The target is CcmA, the ATP-binding protein of a heme ABC exporter from Alphaproteobacteria. The site studied here combines a hydrophobic helical surface with neighboring loops, a short stretch of strand and several charged side chains.

Target sequence: MTDGTKPSAPAVEARDISLRRGGRTIVAGVTFAVNPGDLYLLHGPNGSGKTTLLRALAGFSRPACGSLKRAVGRTILLGYADAVKAAFTAKENIDFWGALYGAAPATVERAISQLRIFPFLNQRTGTLSSGQRRRLALCRVVISRRPIWLLDEPTAGMDAASVATAVDLIAGHCRSGGSAVVATHEALPFAGARTITLADAA

The binder is a nanobody of 118 residues, which starts as: QVQLQESGGGLVQAGGSLRLSCAASGYTGSYAFMGWYRQAPGKEREFVAAILLGVIPKYADSVKGRFTISRDNAKNTVYLQMNSLKPEDTAVYYCAALRTDDLDTQYWGQGTQVTVSS

Computed backbone of the complex, before any changes:
């Protein structure tokens, strides 16, 4: 965290936003702010609009009502469908992301180490287990060096050890002054997390 | 929205050459990925070649050394020069693109048939 200097405004601010999909209101009247250090758990049943909300926060859609303030270039979205190129090796995907985000080699090496990618680094991504693909997809989030992480089911398909690694990674990001919004149906052990609960679609 | 139009397919004898073109329209930003996949009857669609970040060529092992991918940056067009063609290269060739600002959506063209006779 920067010494003696803090942003006075939230990284993302939603005021009474409503979101639509397919002509229906999926999310109604949501208000919250994501400040540096904040970790939000986004709960709700399937179809309650968790993915829709994350995509709006990432800037891929505009709210139908209300206001959403966000700074361009500060978010990274890990969607449920990952952006991994199945025909590329894990290394080739990582090299592509490193170039895309202008990441220093040390950042890339740290991501590979933290997410335990090395054992399958030279394997084609299409042959990986779902848990391995999810760990690889989290590598992109780390490599992006974006302060605001928008994560849709980031631990899906992981074993318990990998879930613990992902939880520590996300929590550490927030402790260092970043922020995260995590959509999950799992009971993840985040201390001090705030909760946004979405209702069933009306 | 992004529209991809392929051209240049056709019938050619083994050992011959073809040049495929793919023109992208409907988006004014940059592409993180533009390239080619192919699908033979009864087989899965497979990666052929791409230009990453406008400058980095990537090839499947089966075409390396025979195919060359290039790009006209001014026209948002990628080209696939296919030399030393083999009957195994017979397939529908699809252009694919990925916008730099939306890595979760891949766009596809309609495809162009390439047939290599022996």
């Amino acid at each position: 965290m920067t010494d003696g200097t803090k942003p006075s405004a939230p990284a993302v601010e939603a005021r009474d936003i409503s979101l639509r999909r397919g002509g229906r209101t999926i999310v109604a009247g949501v208000t919250f702010a994501v400040n540096p250090g904040d970790l939000y758990l986004l709960h709700g049943p399937n179809g309650s609009g968790k993915t829709t909300l994350l995509r709006a926060l990432a800037g891929f859609s505009r709210p139908a009502c209300g206001s959403l303030k966000r700074a361009v270039g500060r978010t990274i979205l890990l969607g449920y469908a990952d952006a991994v190129k199945a025909a590329f090796t894990a290394k080739e995907n990582i090299d592509f992301w490193g170039a895309l985000y202008g990441a220093a080699p040390a950042t890339v090496e740290r991501a590979i180490s933290q997410l335990r990618i090395f054992p399958f680094l030279n394997q084609r991504t299409g042959t990986l287990s779902s848990g391995q693909r999810r760990r690889l997809a989290l590598c992109r989030v780390v490599i992006s060096r974006r302060p605001i992480w928008l994560l849709d089911e980031p631990t899906a398909g992981m074993d318990a050890a990998s879930v613990a690694t992902a939880v520590d990674l996300i929590a550490g990001h927030c402790r260092s002054g970043g922020s995260a919004v995590v959509a999950t149906h799992e009971a993840l052990p985040f201390a001090g997390a705030r909760t946004i609960t979405l209702a069933d679609a009306a | 929205q992004v529209q991809l139009q392929e051209s240049g397919g056709g019938l050619v004898q083994a050992g011959g050459s073809l040049r495929l073109s793919c023109a992208a329209s409907g988006y004014t930003g940059s592409y993180a990925f533009m390239g080619w996949y192919r699908q033979a009857p009864g087989k899965e669609r497979e990666f052929v070649a791409a230009i990453l970040l406008g400058v980095i060529p990537k090839y499947a092992d089966s075409v390396k050394g025979r195919f060359t991918i290039s790009r006209d940056n001014a026209k948002n067009t990628v080209y696939l020069q296919m030399n030393s063609l083999k009957p195994e290269d017979t397939a529908v060739y699809y252009c694919a693109a990925l916008r730099t600002d939306d890595l979760d959506t891949q766009y596809w063209g309609q495809g162009t048939q390439v047939t290599v006779s022996s």

All structures and binding outcomes here are computed, and none has been tested by experiment. Residues are numbered sequentially along each chain, without an antibody numbering scheme.

At the start, the binder's CDR2 loop lies against target Phe88, Glu92, Phe96, Ala99 and Leu100. CDR1 meets target Lys85 and Phe96, CDR3 reaches Phe60, Lys85 and Leu100, and the binder's framework residue Phe47 rests on target Ala87 and Phe88. Each variant is made from the template, meaning the best design so far, and compared with it.

Binder Leu53, in CDR2, touches target Phe96, Ala99 and Leu100. Is glutamate in place of Leu53 an upgrade?

Result: No, a predicted downgrade. The variant cannot be placed reliably on the target. A carboxylate probably pays too much to shed its water against this hydrophobic patch.

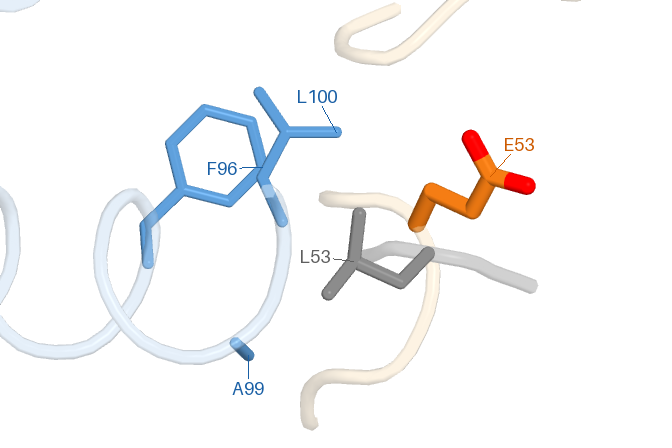
Glutamate (orange) in place of binder Leu53 (gray), with target Phe96, Ala99 and Leu100 in blue. Dashes in these pictures mark polar contacts in a single prediction; a bond that most other predictions lack is treated as absent in the text.

Binder Leu103, in CDR3, also rests on target Leu100. True or false: with arginine in place of Leu103, predicted binding is weaker than the template's.

Result: True, it is predicted to bind less tightly. No dependable pose emerges, but a positive charge plausibly suits neither target Leu100 nor nearby Arg140.

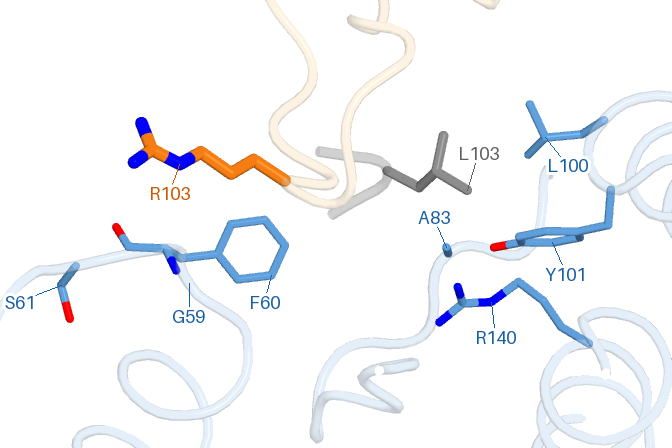
Arginine in place of binder Leu103, overlaid on the template's pose near target Phe60, Leu100 and Arg140.

In CDR1, binder Ala32 touches target Phe96, and binder Phe33 touches target Lys85. Would valine in place of Ala32, with tyrosine in place of Phe33, help or hurt?

Result: Hurt, and badly, in the prediction. The binding geometry becomes uncertain. Both side chains grow, so crowding is possible, though neither mutation can be singled out.

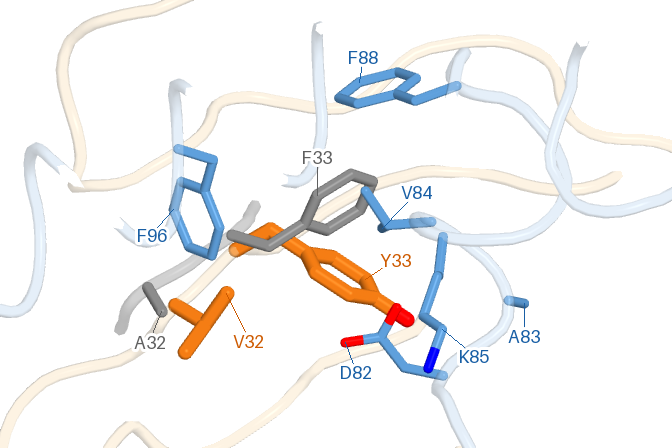
Valine and tyrosine in place of binder Ala32 and Phe33, near target Lys85, Phe88 and Phe96.

Binder Leu53 covers target Phe96, Ala99 and Leu100, while Leu98 in CDR3 only grazes target Lys85. In which direction do valine in place of Leu53 and phenylalanine in place of Leu98 push binding?

Result: Nowhere much; predicted binding stays put, and the template is kept. Val53 loses target Ala99, Phe98 reaches target Ala83 and Val84, and CDR3 also picks up target Leu78 and Arg140. Gains and losses may cancel.

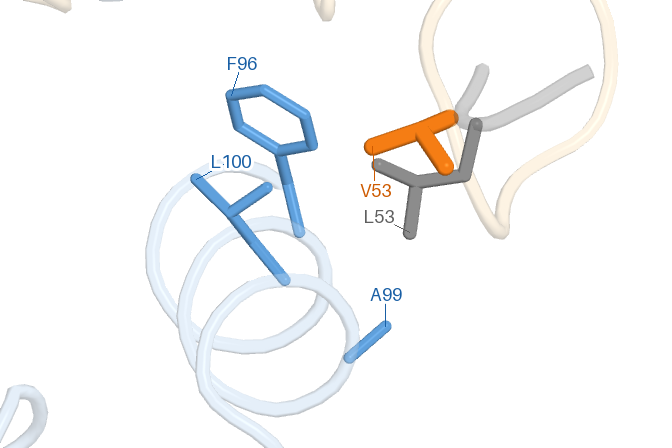
Valine in place of binder Leu53, with target Phe96, Ala99 and Leu100.

Binder Leu103 touches target Leu100, while its CDR3 neighbor Asp104 merely skims target Arg55, Leu77, Gly79, Ala81 and Ala83. Will the target be bound less tightly with isoleucine in place of Leu103 and glutamate in place of Asp104?

Result: No, far more tightly by prediction, and both mutations enter the template. Ile103 touches target Leu100 and Arg140. Glu104 lies against target Phe60 and Leu77 and forms a salt bridge with Arg140. Elsewhere, binder Phe33 gains target Phe88, and binder Tyr37 hydrogen-bonds to the backbone of target Val84. Glutamate's extra carbon probably brings its charge within reach of the arginine, though the pair shares the credit.

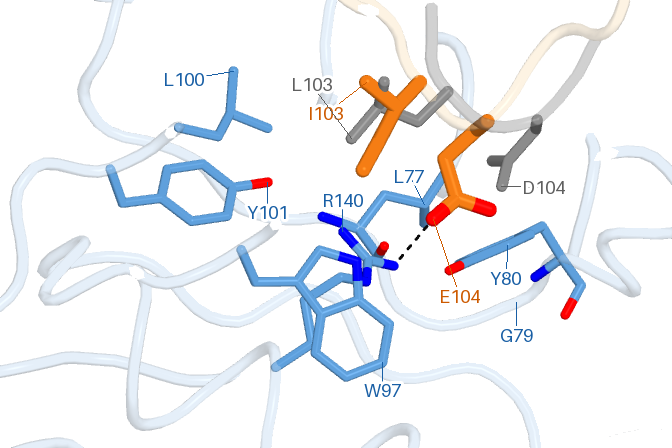
Isoleucine and glutamate in place of binder Leu103 and Asp104, with target Leu77, Leu100 and Arg140.

Binder Lys58, in CDR2, lies along target Phe88 and forms a salt bridge with Glu92. Threonine in place of Lys58: good idea or bad idea?

Result: Bad idea; predicted binding drops sharply, leaving no trustworthy pose. Short, neutral threonine probably replaces neither lysine's charge nor its long contact with the ring.

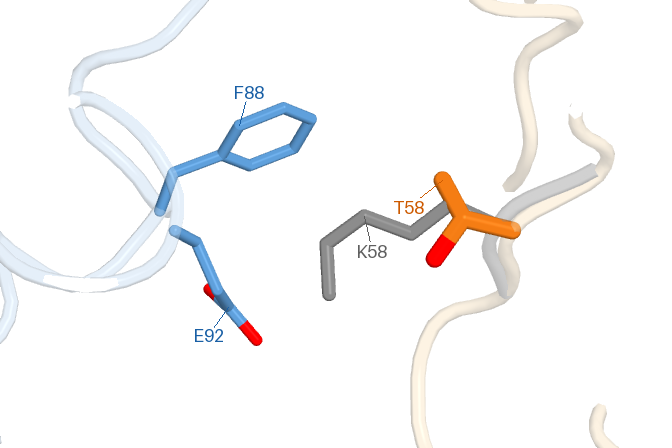
Threonine in place of binder Lys58, overlaid on the template's pose beside target Phe88 and Glu92.

Binder Gln106, in CDR3, now sits against target Val84. Is arginine in place of Gln106 an upgrade?

Result: No, a computed downgrade. Arg106 hardly reaches target Asp82 and Val84. Binder Tyr37 and Leu98 lose their packing against Val84, and binder Phe33 leaves target Phe88, suggesting that the longer, charged side chain unsettles its surroundings.

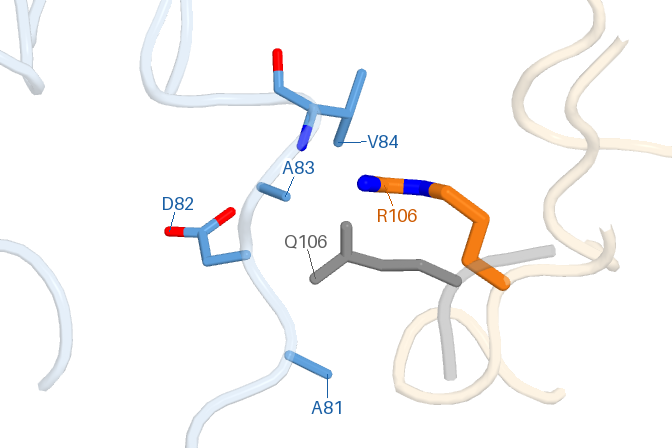
Arginine in place of binder Gln106, with target Ala81 through Val84.

Binder Tyr31, in CDR1, has no consistent target contact, and Asp101, in CDR3, just brushes target Phe60. True or false: phenylalanine in place of Tyr31, with glutamate in place of Asp101, weakens predicted binding.

Result: False; the variant is predicted to bind more tightly and becomes the template. Phe31 still has no regular partner, and Glu101 still only brushes target Phe60, so these contacts do not explain the gain.

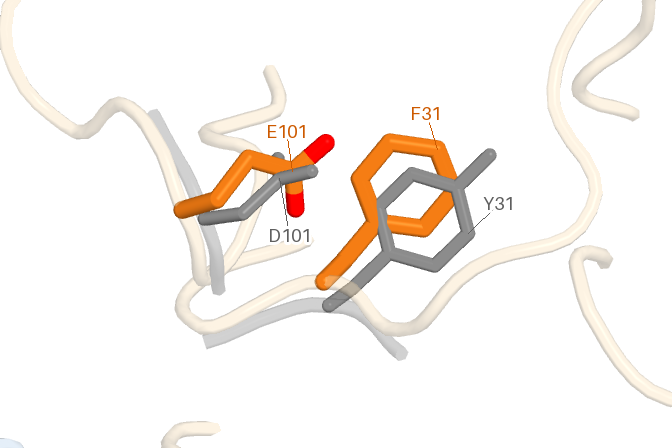
Phenylalanine and glutamate in place of binder Tyr31 and Asp101, with no target residue close enough to draw.

Binder Ile103 touches target Leu100 and Arg140. Binder Glu104 now meets target Leu77, hydrogen-bonds to the Gly79 backbone and pairs with Arg140. Would methionine in place of Ile103, with histidine in place of Glu104, help or hurt?

Result: Hurt, by a wide predicted margin. Met103 touches target Phe96 and Leu100, His104 turns to target Phe60 and Tyr80, and binder Gln106 loses its hydrogen bonds to the target backbone. The missing salt bridge is a likely cause, though this variant alone cannot separate the mutations.

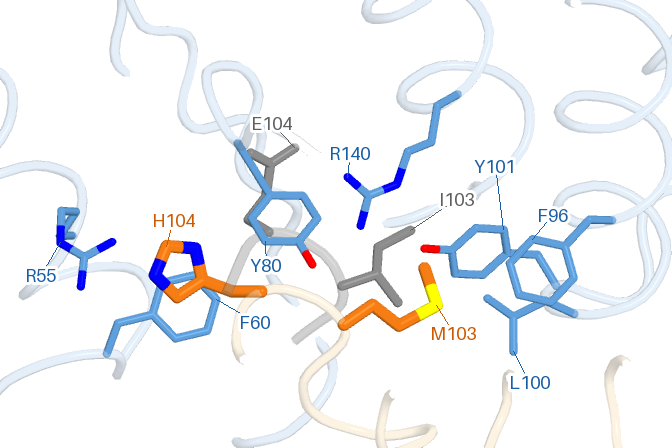
Methionine and histidine in place of binder Ile103 and Glu104, with target Phe60, Tyr80, Phe96, Leu100 and Arg140.

In which direction does proline in place of binder Ile103, which contacts target Leu100 and Arg140, push binding?

Result: Steeply downward, as modelled. Pro103 keeps only target Leu100, and binder Gln106 loses its hydrogen bond to the backbone of target Ala83. Proline's rigid ring may distort CDR3.

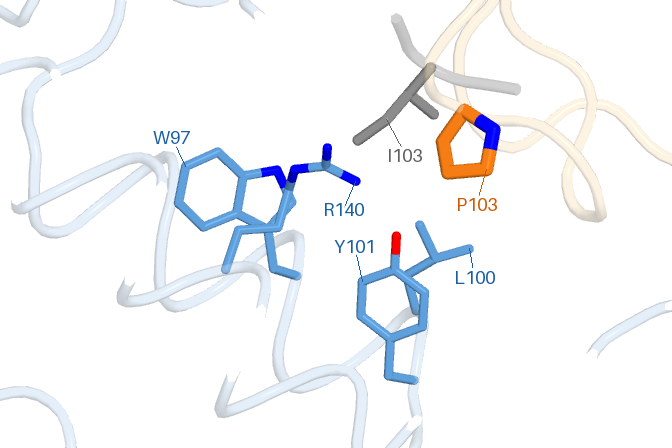
Proline in place of binder Ile103, with target Trp97, Leu100, Tyr101 and Arg140.

The same isoleucine spans target Leu100 and Arg140. Will the target be bound less tightly with valine in place of binder Ile103?

Result: No, about equally tightly by prediction, and isoleucine stays. Val103 keeps target Arg140 and gives up Leu100. A smaller branched hydrophobic residue seems sufficient, which suggests that proline's trouble goes beyond a lost contact.

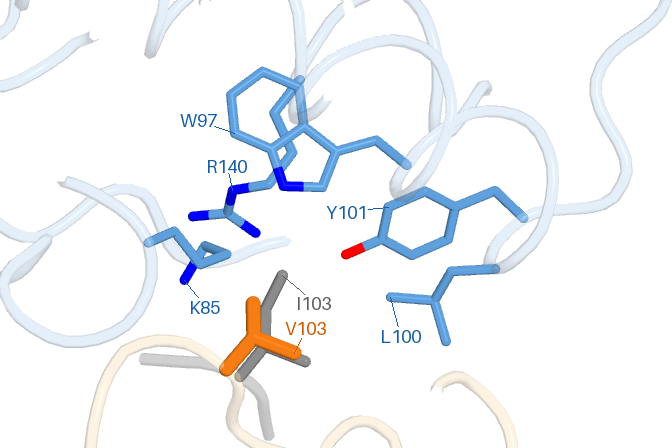
Valine in place of binder Ile103, with target Trp97, Leu100 and Arg140.

Binder Phe33 now lies against target Val84 and Phe88, while binder Glu101 grazes target Phe60. Valine in place of Phe33, with asparagine in place of Glu101: good idea or bad idea?

Result: Bad idea; computed binding falls a long way. Val33 touches target Phe96 instead, Asn101 still grazes Phe60, and binder Leu98 and Trp108 lose target Val84. Removing the ring, the charge or both could be responsible.

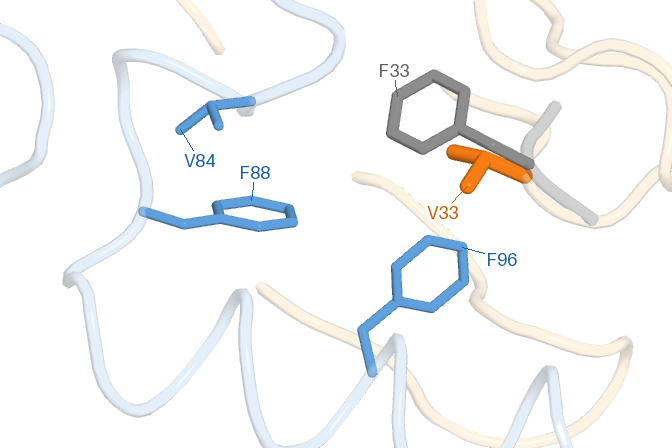
Valine in place of binder Phe33, with target Val84, Phe88 and Phe96.

Binder Lys58 touches target Phe88 and pairs with Glu92. Binder Gln106 lies along target Asp82, Ala83 and Val84, hydrogen-bonding to the backbone of Ala83 and Val84. Is phenylalanine in place of Lys58, with isoleucine in place of Gln106, an upgrade?

Result: No, a large predicted downgrade. Phe58 touches the same target residues without a salt bridge, and Ile106 retains only a contact with target Ala83. Hydrophobic contact apparently cannot replace the polar interactions, though each mutation's share is unknown.

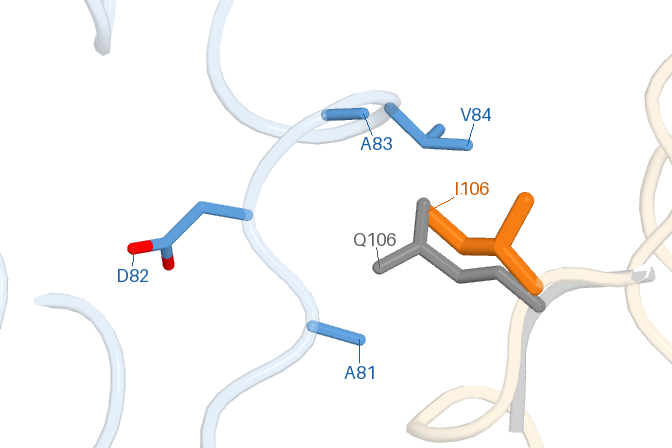
Isoleucine in place of binder Gln106, with target Ala81 through Val84.

Binder Glu104 engages target Leu77, Gly79 and Arg140, and binder Gln106 engages target Asp82 through Val84. True or false: phenylalanine in place of Glu104, with methionine in place of Gln106, weakens predicted binding.

Result: True, it is expected to bind far less tightly. Phe104 rests on target Leu77 and Arg140, Met106 scarcely meets target Ala83, and binder Tyr37 and Trp108 let go of target Val84. Losing the salt bridge and the backbone hydrogen bonds together probably loosens CDR3.

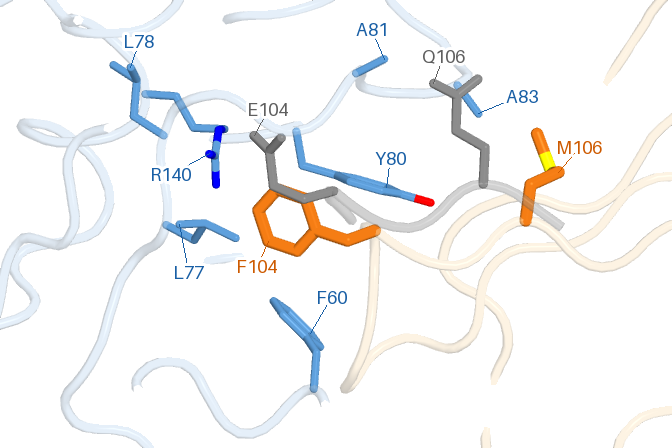
Phenylalanine and methionine in place of binder Glu104 and Gln106, with target Leu77, Ala83 and Arg140.

Binder Ile103 still contacts target Leu100 and Arg140. Would methionine in place of Ile103, on its own, help or hurt?

Result: Neither, really; predicted binding is similar, and the template stands. Met103 trades target Arg140 for Phe96, while binder Phe33 and Gln106 gain target Lys85 and some contacts with Val84 fade. Since methionine is tolerated alone, the large loss when it accompanies His104 points to the histidine.

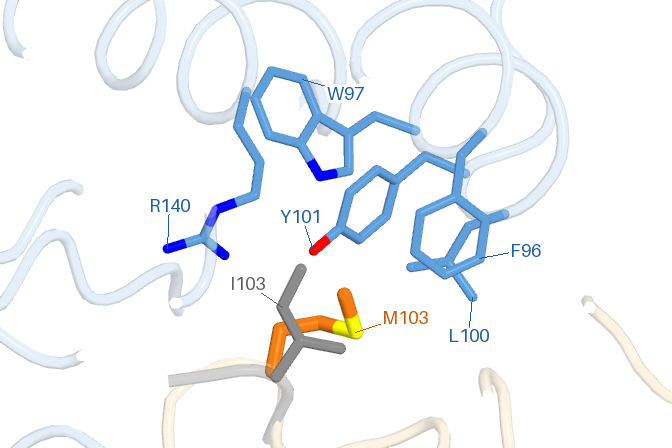
Methionine in place of binder Ile103, with target Phe96, Leu100 and Arg140.

Binder Leu98, in CDR3, now rests against target Val84 and Lys85. In which direction does aspartate in place of Leu98 push binding?

Result: Upward, in the prediction, and the mutation joins the template. Asp98 forms a salt bridge with target Lys85. Binder Phe33 shifts from target Val84 and Phe88 to Lys85, and binder Ile103 and Glu104 gain target Ala83 and Ala81, respectively. Pairing the lysine's charge seems to outweigh the losses, which include binder Tyr37's hydrogen bond.

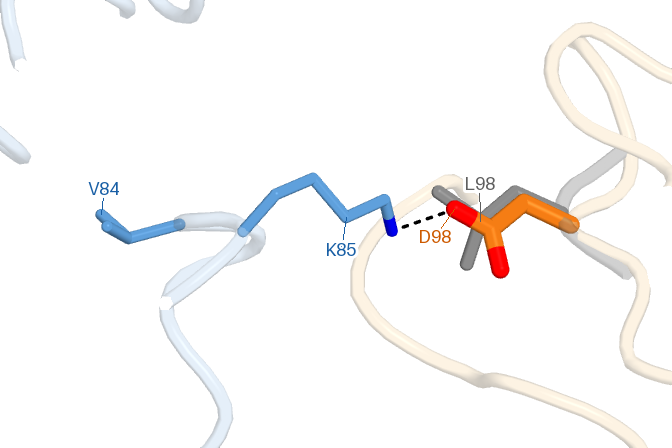
Aspartate in place of binder Leu98, with target Val84 and Lys85.

Binder Leu53 covers target Phe96, Ala99 and Leu100. Binder Glu104 now nestles against target Leu78 and Ala81 through Ala83, keeping its bonds to Gly79 and Arg140. Will the target be bound less tightly with threonine in place of Leu53 and valine in place of Glu104?

Result: Yes, far less tightly, as computed. Thr53 loses target Leu100, Val104 touches only target Ala81, and the salt bridge from binder Asp102 to target Arg55 disappears. Losing Glu104 is a plausible cause, but threonine may contribute.

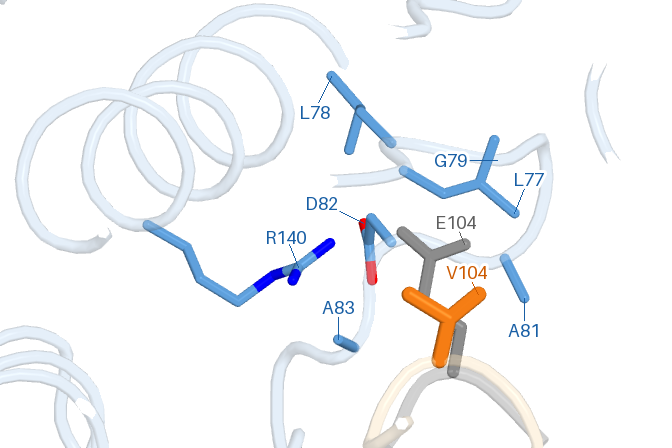
Valine in place of binder Glu104, with target Leu78, Gly79, Ala81 and Arg140.

Binder Glu101 makes only glancing contact with target Phe60. Isoleucine in place of Glu101: good idea or bad idea?

Result: Bad idea; predicted binding drops greatly, and the binder's placement becomes uncertain. Direct contacts do not explain this. The acid may support the loop's shape or its overall attraction to nearby positive charges.

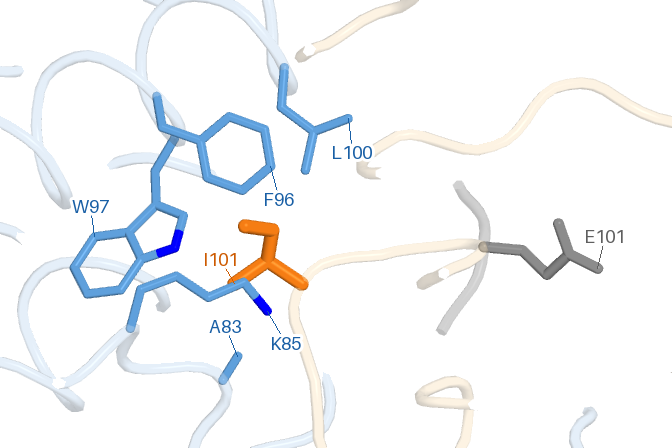
Isoleucine in place of binder Glu101, overlaid on the template's pose with target Lys85, Phe96 and Leu100.

The best design overall carries phenylalanine in place of Tyr31, aspartate in place of Leu98, glutamate in place of Asp101, isoleucine in place of Leu103 and glutamate in place of Asp104. Its interface is modelled with confidence, and it is predicted to bind far better than the starting design.

Final sequence: QVQLQESGGGLVQAGGSLRLSCAASGYTGSFAFMGWYRQAPGKEREFVAAILLGVIPKYADSVKGRFTISRDNAKNTVYLQMNSLKPEDTAVYYCAADRTEDIETQYWGQGTQVTVSS

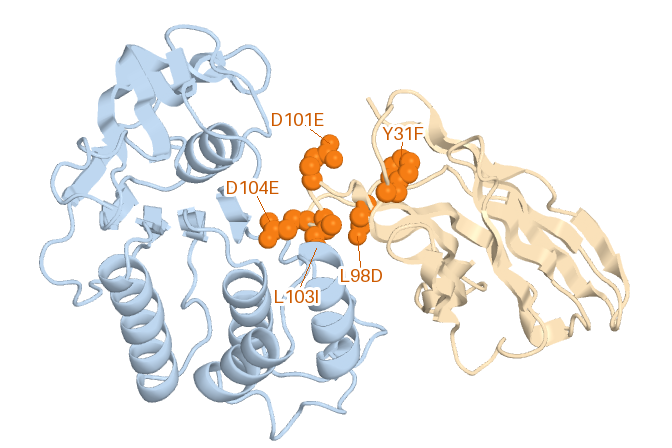
The whole final complex, with the target pale blue, the binder pale orange and the side chains that differ from the start as orange spheres.

Against this target, the predictions favor an acidic CDR3 that answers the site's positive charges: binder Asp98 with target Lys85, Asp102 with Arg55, and Glu104 with Arg140 and the Gly79 backbone. They also favor keeping binder Lys58 opposite target Glu92, glutamine at binder position 106, and glutamate at 101 despite its scant contact.

Alongside these, the favored design covers target Phe88, Phe96 and Leu100 with hydrophobic side chains from binder Ala32, Phe47, Leu52, Leu53 and Ile103, and lays binder Phe33 against target Lys85. Binder position 103 accepts isoleucine, valine or methionine about equally. The predictions argue against glutamate at binder position 53, arginine or proline at 103, and arginine at 106. Every variant that removes the charge at 58, 101 or 104 fares far worse, as do those that alter Ala32 or Phe33, although the evidence at 32, 33 and 104 comes from paired mutations.